Interviewer: What is the target?

Designer: RusA from Gammaproteobacteria, an endonuclease that resolves four-way DNA junctions. The site spans exposed strands, nearby loops and one side of a helix.

Interviewer: The target sequence is: MYRLVLPFPPSNNTYYRHVDNKVVLSKKGRLYKADVAKVLESYGYARLMIDKPVICRLELYRPDKKKKWDSDNYFKGVYDSLSHAGFWVDDHLVVESQARKMEPDGLGRVVVNVDYDMGNTF

Our starting nanobody, numbered sequentially along its chain, is: QVQLVESGGGLVQAGGSLRLSCAASGSTSNIELMGWYRQAPGKQRELVAVIISRVYGLYADSVEGRSTISSDNAKNTVYLQLSSLKPEDTAVYYCNALVAKSVRSTEEYDYWGQGTQVTVSS

What evidence do we have?

Designer: Every structure and binding outcome here is a computer prediction, not a measurement. The starting nanobody has no reliable docked position.

Interviewer: What happens with I52G in CDR2 and V103T in CDR3?

Designer: The variant ranks worse. Both mutations reduce hydrophobic surface, but without a trustworthy pose, no contact explains the result.

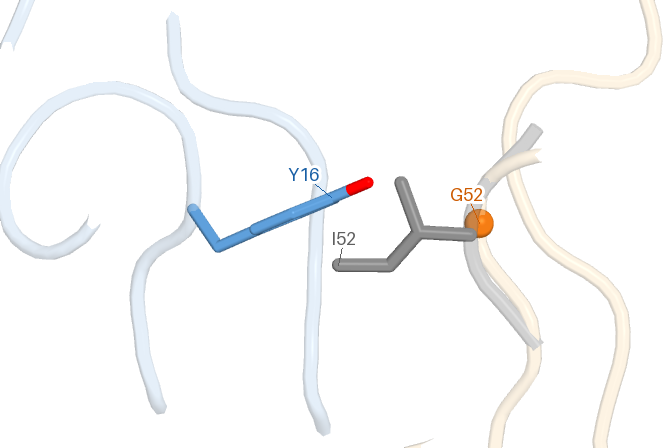
I52G near target Y16, with the old binder overlaid on the new pose, the old side chain gray, the new orange and target residues blue. Only one of the repeated predictions is pictured each time, with dashes for its possible hydrogen bonds; the text follows the consensus of the predictions, so the two can differ.

Interviewer: And Y56T in CDR2 with S102N in CDR3?

Designer: The calculation disfavors them. An aromatic ring goes and a small polar side chain grows, while docking stays uncertain.

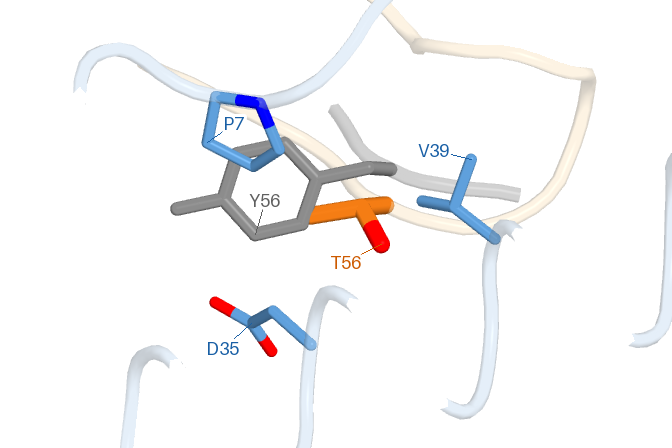
Y56T with target P7, D35 and V39.

Interviewer: How about V55A in CDR2 and A100E in CDR3?

Designer: That ranks worse. Trimming one loop and adding an acid to the other yields no dependable pose.

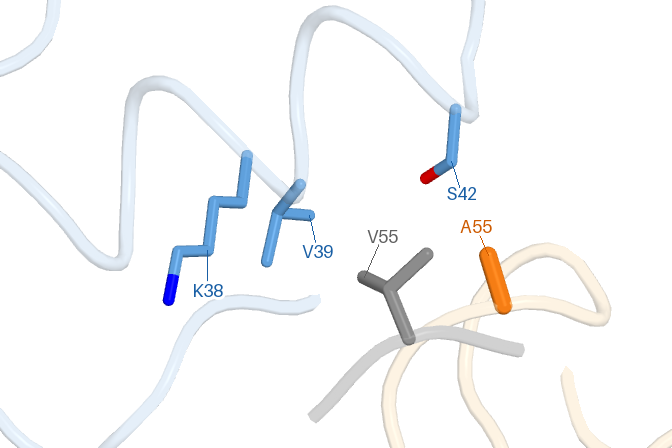
V55A with target K38, V39 and S42.

Interviewer: Suppose we combine E32M in CDR1 with Y56D, L58E and R104Y.

Designer: The modelled interaction gets weaker. Charges change in all three loops, and the placement is too uncertain to say which matters.

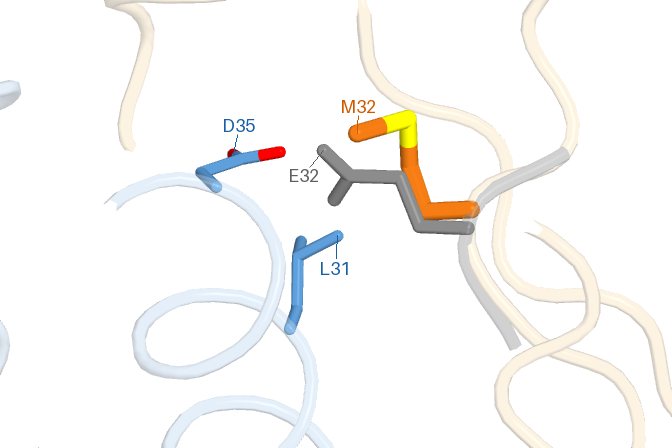
E32M with target L31 and D35, the old binder overlaid on the new pose.

Interviewer: What about Y56D with S53L, both in CDR2?

Designer: This pair is disfavored, and the nanobody remains unsettled. Aspartate at 56 has now appeared in two losing variants, though never alone.

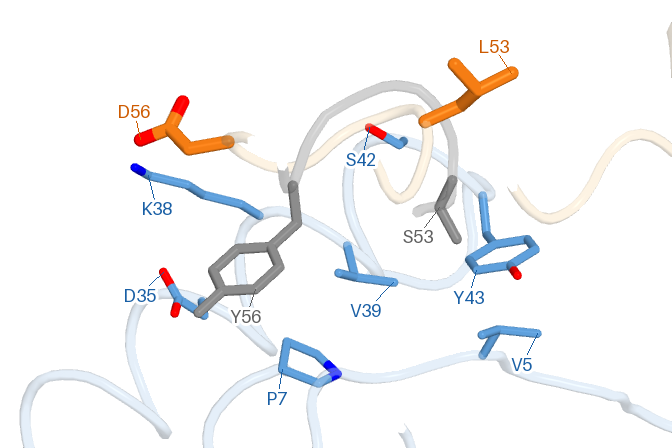
S53L and Y56D with target residues including P7, D35, V39 and Y43.

Interviewer: And L33F in CDR1 with S105D in CDR3?

Designer: They rank worse. The added ring and acid bring no clear docking, so the starting sequence remains the running best.

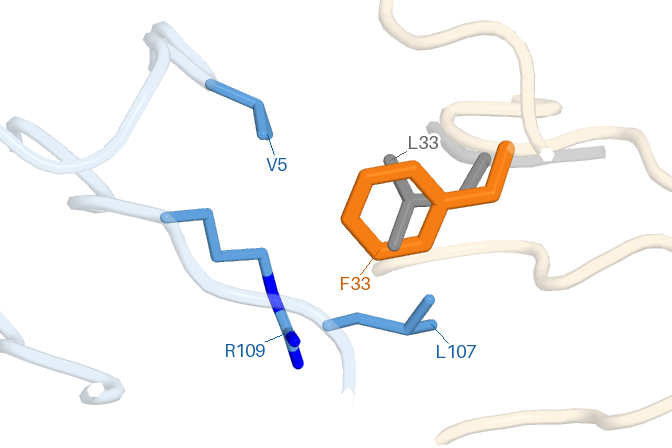
L33F with target V5, L107 and R109.

Interviewer: What does L98K in CDR3 do?

Designer: The modelled interaction gets stronger, making this the running best. A credible pose appears, with K98 against the target's L107. Lysine has a hydrocarbon stem that can touch a leucine while its charged tip stays exposed, which may suit this spot. The mutation comes alone, so it earns the credit.

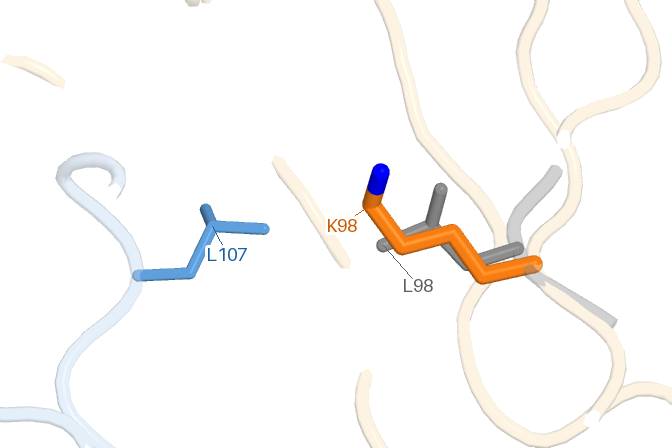
L98K with target L107.

Interviewer: From there, what about I52Q and L58F in CDR2?

Designer: The variant ranks worse. Q52 keeps isoleucine's contact with the target's V5 and adds a hydrogen bond to its backbone. Position 58 goes from grazing the target's G108 to resting on L107. However, the binder's V55 shifts from target V39 and S42 to K38, and its R104 leaves target M1. Those losses may outweigh the gains, which include a salt bridge from binder E108 to target R3.

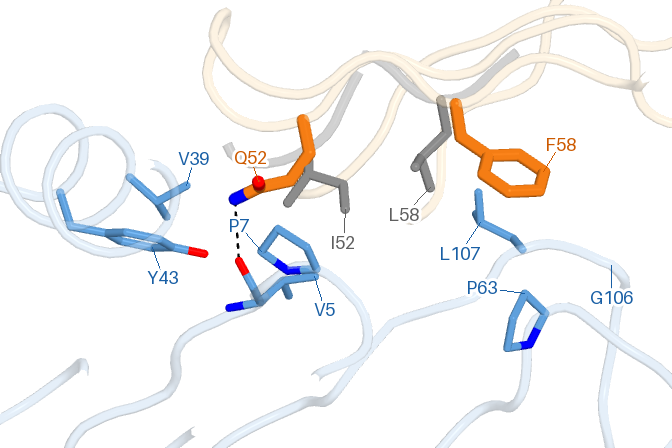
I52Q and L58F with target residues including V5, P7 and L107.

Interviewer: And I52W by itself?

Designer: It is disfavored. Isoleucine sits against the target's V5, whereas with tryptophan the pose becomes unreliable. The double ring may be too bulky here.

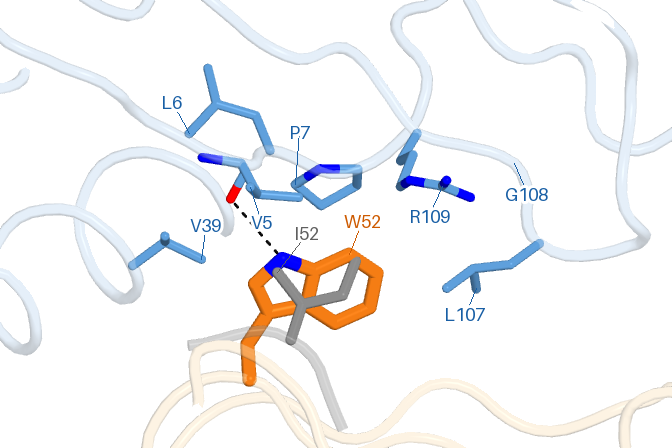
I52W with target residues including V5, L6, P7 and G108.

Interviewer: What comes of V55S, L58N, V103L and R104N?

Designer: The modelled interaction weakens, and the docking is no longer dependable. In the running best, V55 touches the target's V39 and S42, V103 and R104 lie against its M1, and R104 pairs with its D115. Serine offers less hydrophobic surface and asparagine cannot form that salt bridge. Either could matter, but no mutation is isolated.

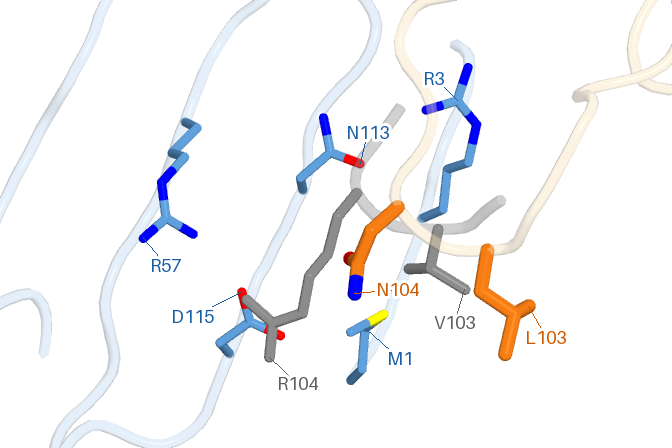
R104N and V103L with target M1, R3, R57, N113 and D115.

Interviewer: How do L33R and Y56L fare?

Designer: They rank far worse, with no stable placement. L33 had rested on the target's R109, and Y56 on its P7 and D35. An arginine at 33 could be repelled by R109, though the leucine at 56 may also contribute.

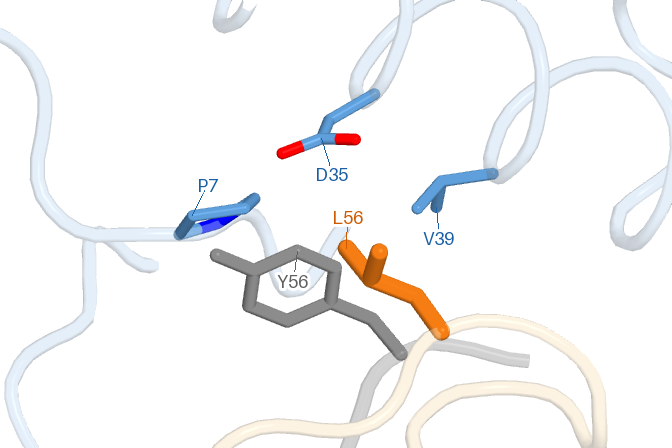
Y56L with target P7, D35 and V39.

Interviewer: And L33I with Y56V, at the same positions?

Designer: The calculation favors this pair, and it becomes the running best. I33 keeps the target's R109 and also reaches V5 and L107, a hydrophobic patch that plausibly suits isoleucine. V56 gives up target P7 but retains D35. Nearby, the binder's S53 gains target V39 and its V55 gains K38, suggesting that CDR2 fits the helix more closely. Binder R104 also no longer crowds the target's positive R57.

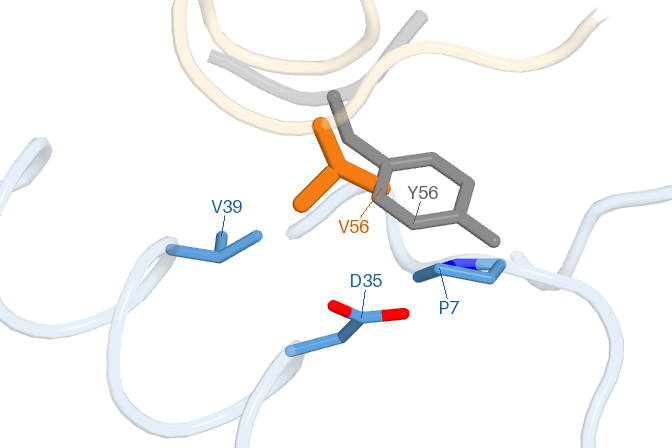
Y56V with target P7, D35 and V39.

Interviewer: What about R54L and V55L in CDR2?

Designer: The modelled interaction gets much weaker, and the pose becomes doubtful. R54 only brushes the target's S42, but V55 nestles against K38, V39 and S42. I suspect the longer leucine fits poorly there, although the two mutations are not separated.

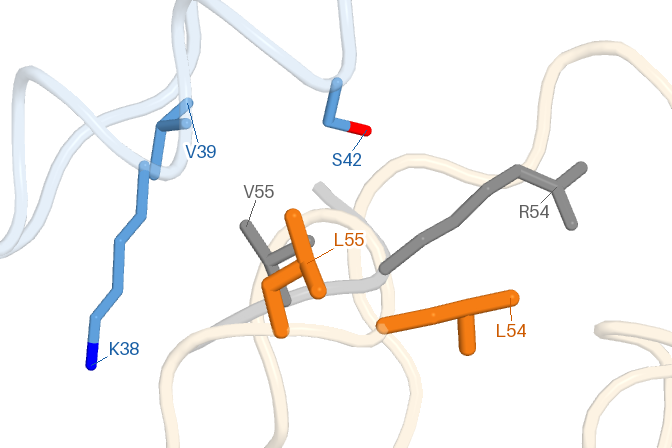
V55L and R54L with target K38, V39 and S42.

Interviewer: And A100P with T106S in CDR3?

Designer: This variant ranks better and is carried forward. Proline keeps alanine's contact with the target's R3 and may stiffen the loop. At 106, simple packing on the target's E59 becomes a hydrogen bond, perhaps because serine can aim its hydroxyl more freely. Either mutation could be responsible.

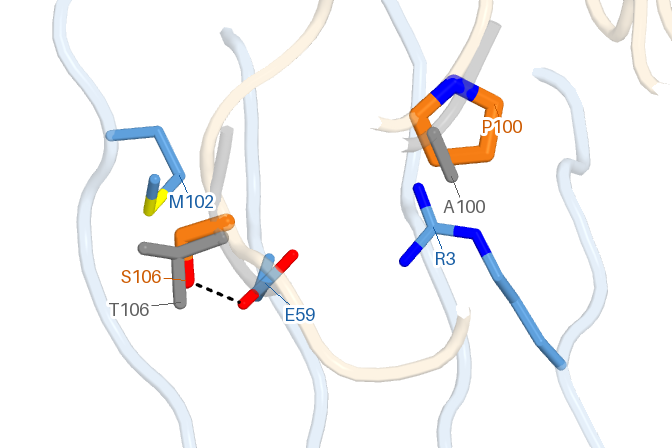
T106S and A100P with target R3, E59 and M102.

Interviewer: What happens with R54F and V103I?

Designer: They are favored, giving a new running best. The mutated residues hardly explain it: F54 has no lasting contact, and I103 only skims the target's M1, R3 and N113, where valine packed on M1.

The surroundings shift, though. Binder L47, I52 and V56 gain target L107, P7 and K38, respectively. Meanwhile, binder I33 loses target R109, and binder S53 loses target V39 and a hydrogen bond to the V5 backbone.

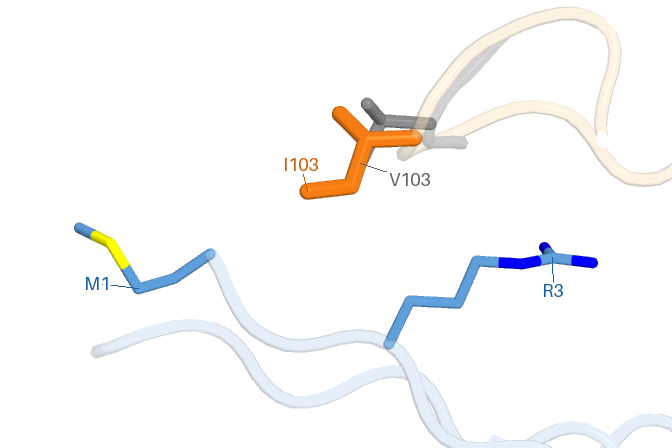
V103I with target M1 and R3.

Interviewer: How about P100D and S105N in CDR3?

Designer: That ranks worse. D100 adds a salt bridge to the target's R3, but N105 loses the backbone hydrogen bond that serine made to the same residue. The binder's R104 also parts from target D115. The new charge pair may come at the expense of the loop's shape.

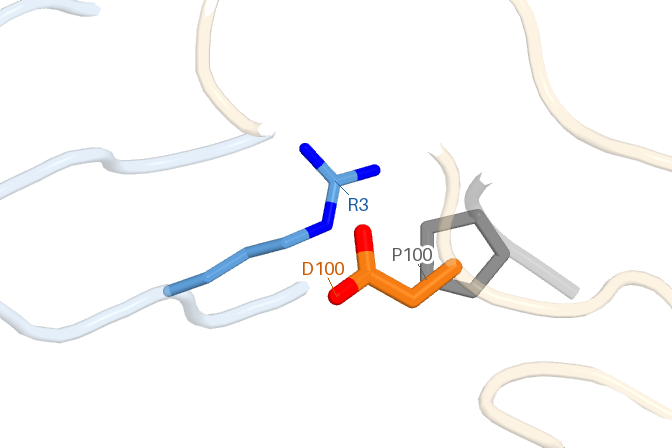
P100D with target R3.

Interviewer: What about I52Y, S53G and E108T, with F54R restoring the arginine?

Designer: The modelled interaction strengthens, and this becomes the running best. Isoleucine at 52 touched the target's V5 and P7. Tyrosine lies on L6 and P7 and hydrogen-bonds to the G108 backbone. Its ring is smaller than tryptophan's and carries a hydroxyl, which may suit this partly polar spot. G53 gives up target Y43 but keeps the backbone bond to S42, and might make room for the ring. R54 just grazes S42.

There are costs. T108 loses glutamate's salt bridges to target R3 and R109. Binder E32 loses packing on target R3, binder L47 leaves L107, and binder K75 loses a hydrogen bond to S42. Only the combination can take credit.

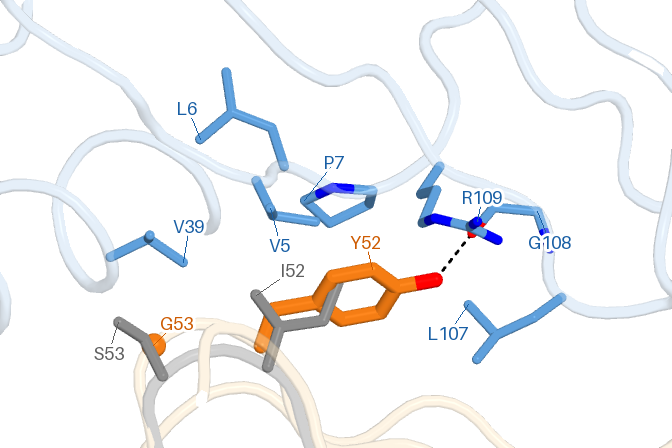
I52Y and S53G with target residues including L6, P7, V39 and G108.

Interviewer: And R54F, P100R, I103V and S105A?

Designer: The ranking is about the same, so the running best stays. R100 still touches the target's R3 but brings like charges together. F54 and V103 make no persistent contact, A105 loses the backbone bond to R3, and binder R104 loses target D115. Regained contacts, from binder E32 to target R3 and binder K75 to target S42, may compensate.

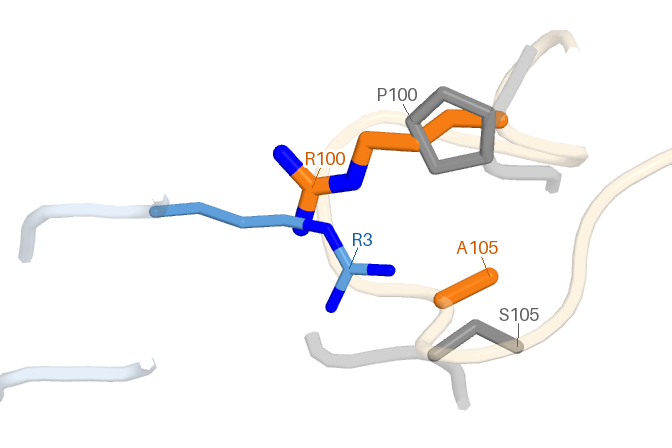
P100R and S105A with target R3.

Interviewer: Which design comes out best overall?

Designer: The one carrying L33I, I52Y, S53G, Y56V, L98K, A100P, V103I, T106S and E108T. It ranks far better than the start and has a confidently predicted interface.

Its sequence is: QVQLVESGGGLVQAGGSLRLSCAASGSTSNIEIMGWYRQAPGKQRELVAVIYGRVVGLYADSVEGRSTISSDNAKNTVYLQLSSLKPEDTAVYYCNAKVPKSIRSSETYDYWGQGTQVTVSS

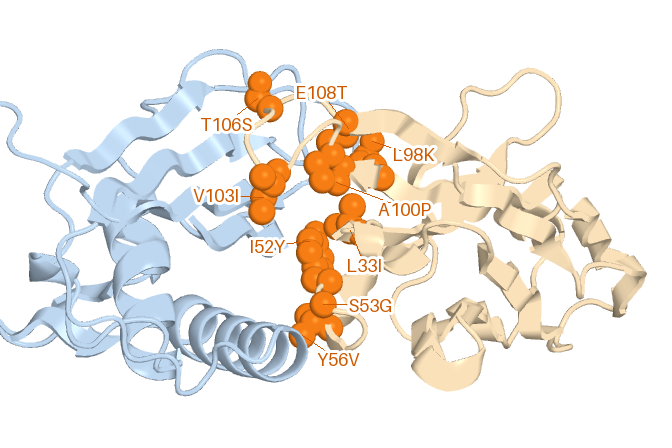
The final complex, with the target pale blue, the binder pale orange and side chains that differ from the start as orange spheres.

Interviewer: So what does this target want from a binder?

Designer: The predictions favor hydrophobic packing bordered by charge pairs and backbone hydrogen bonds. Lysine at binder position 98 has the clearest support. In the final model it pairs with the target's D105, despite lying close to R109. Hydrophobic I33 and V50 cover the target's L107, with I33 also on V5, while the binder's acidic E32 pairs with target R3.

In CDR2, the favored arrangement has tyrosine at 52 against the target's L6, P7 and G108, and glycine at 53 bonded to S42. Compact valines at 55 and 56 meet the helix around K38 and V39. In CDR3, P100 and S105 engage the target's R3, I103 and R104 cover M1, and R104 pairs with D115. These CDR3 contacts seem more negotiable, since one variant sheds several and holds its rank.

The predictions disfavor tryptophan at 52. They also argue against replacing V55, putting arginine at 33 or putting aspartate at 56, though those mutations never appear alone. An added salt bridge or hydrogen bond is no guarantee of stronger predicted binding when neighboring contacts are lost.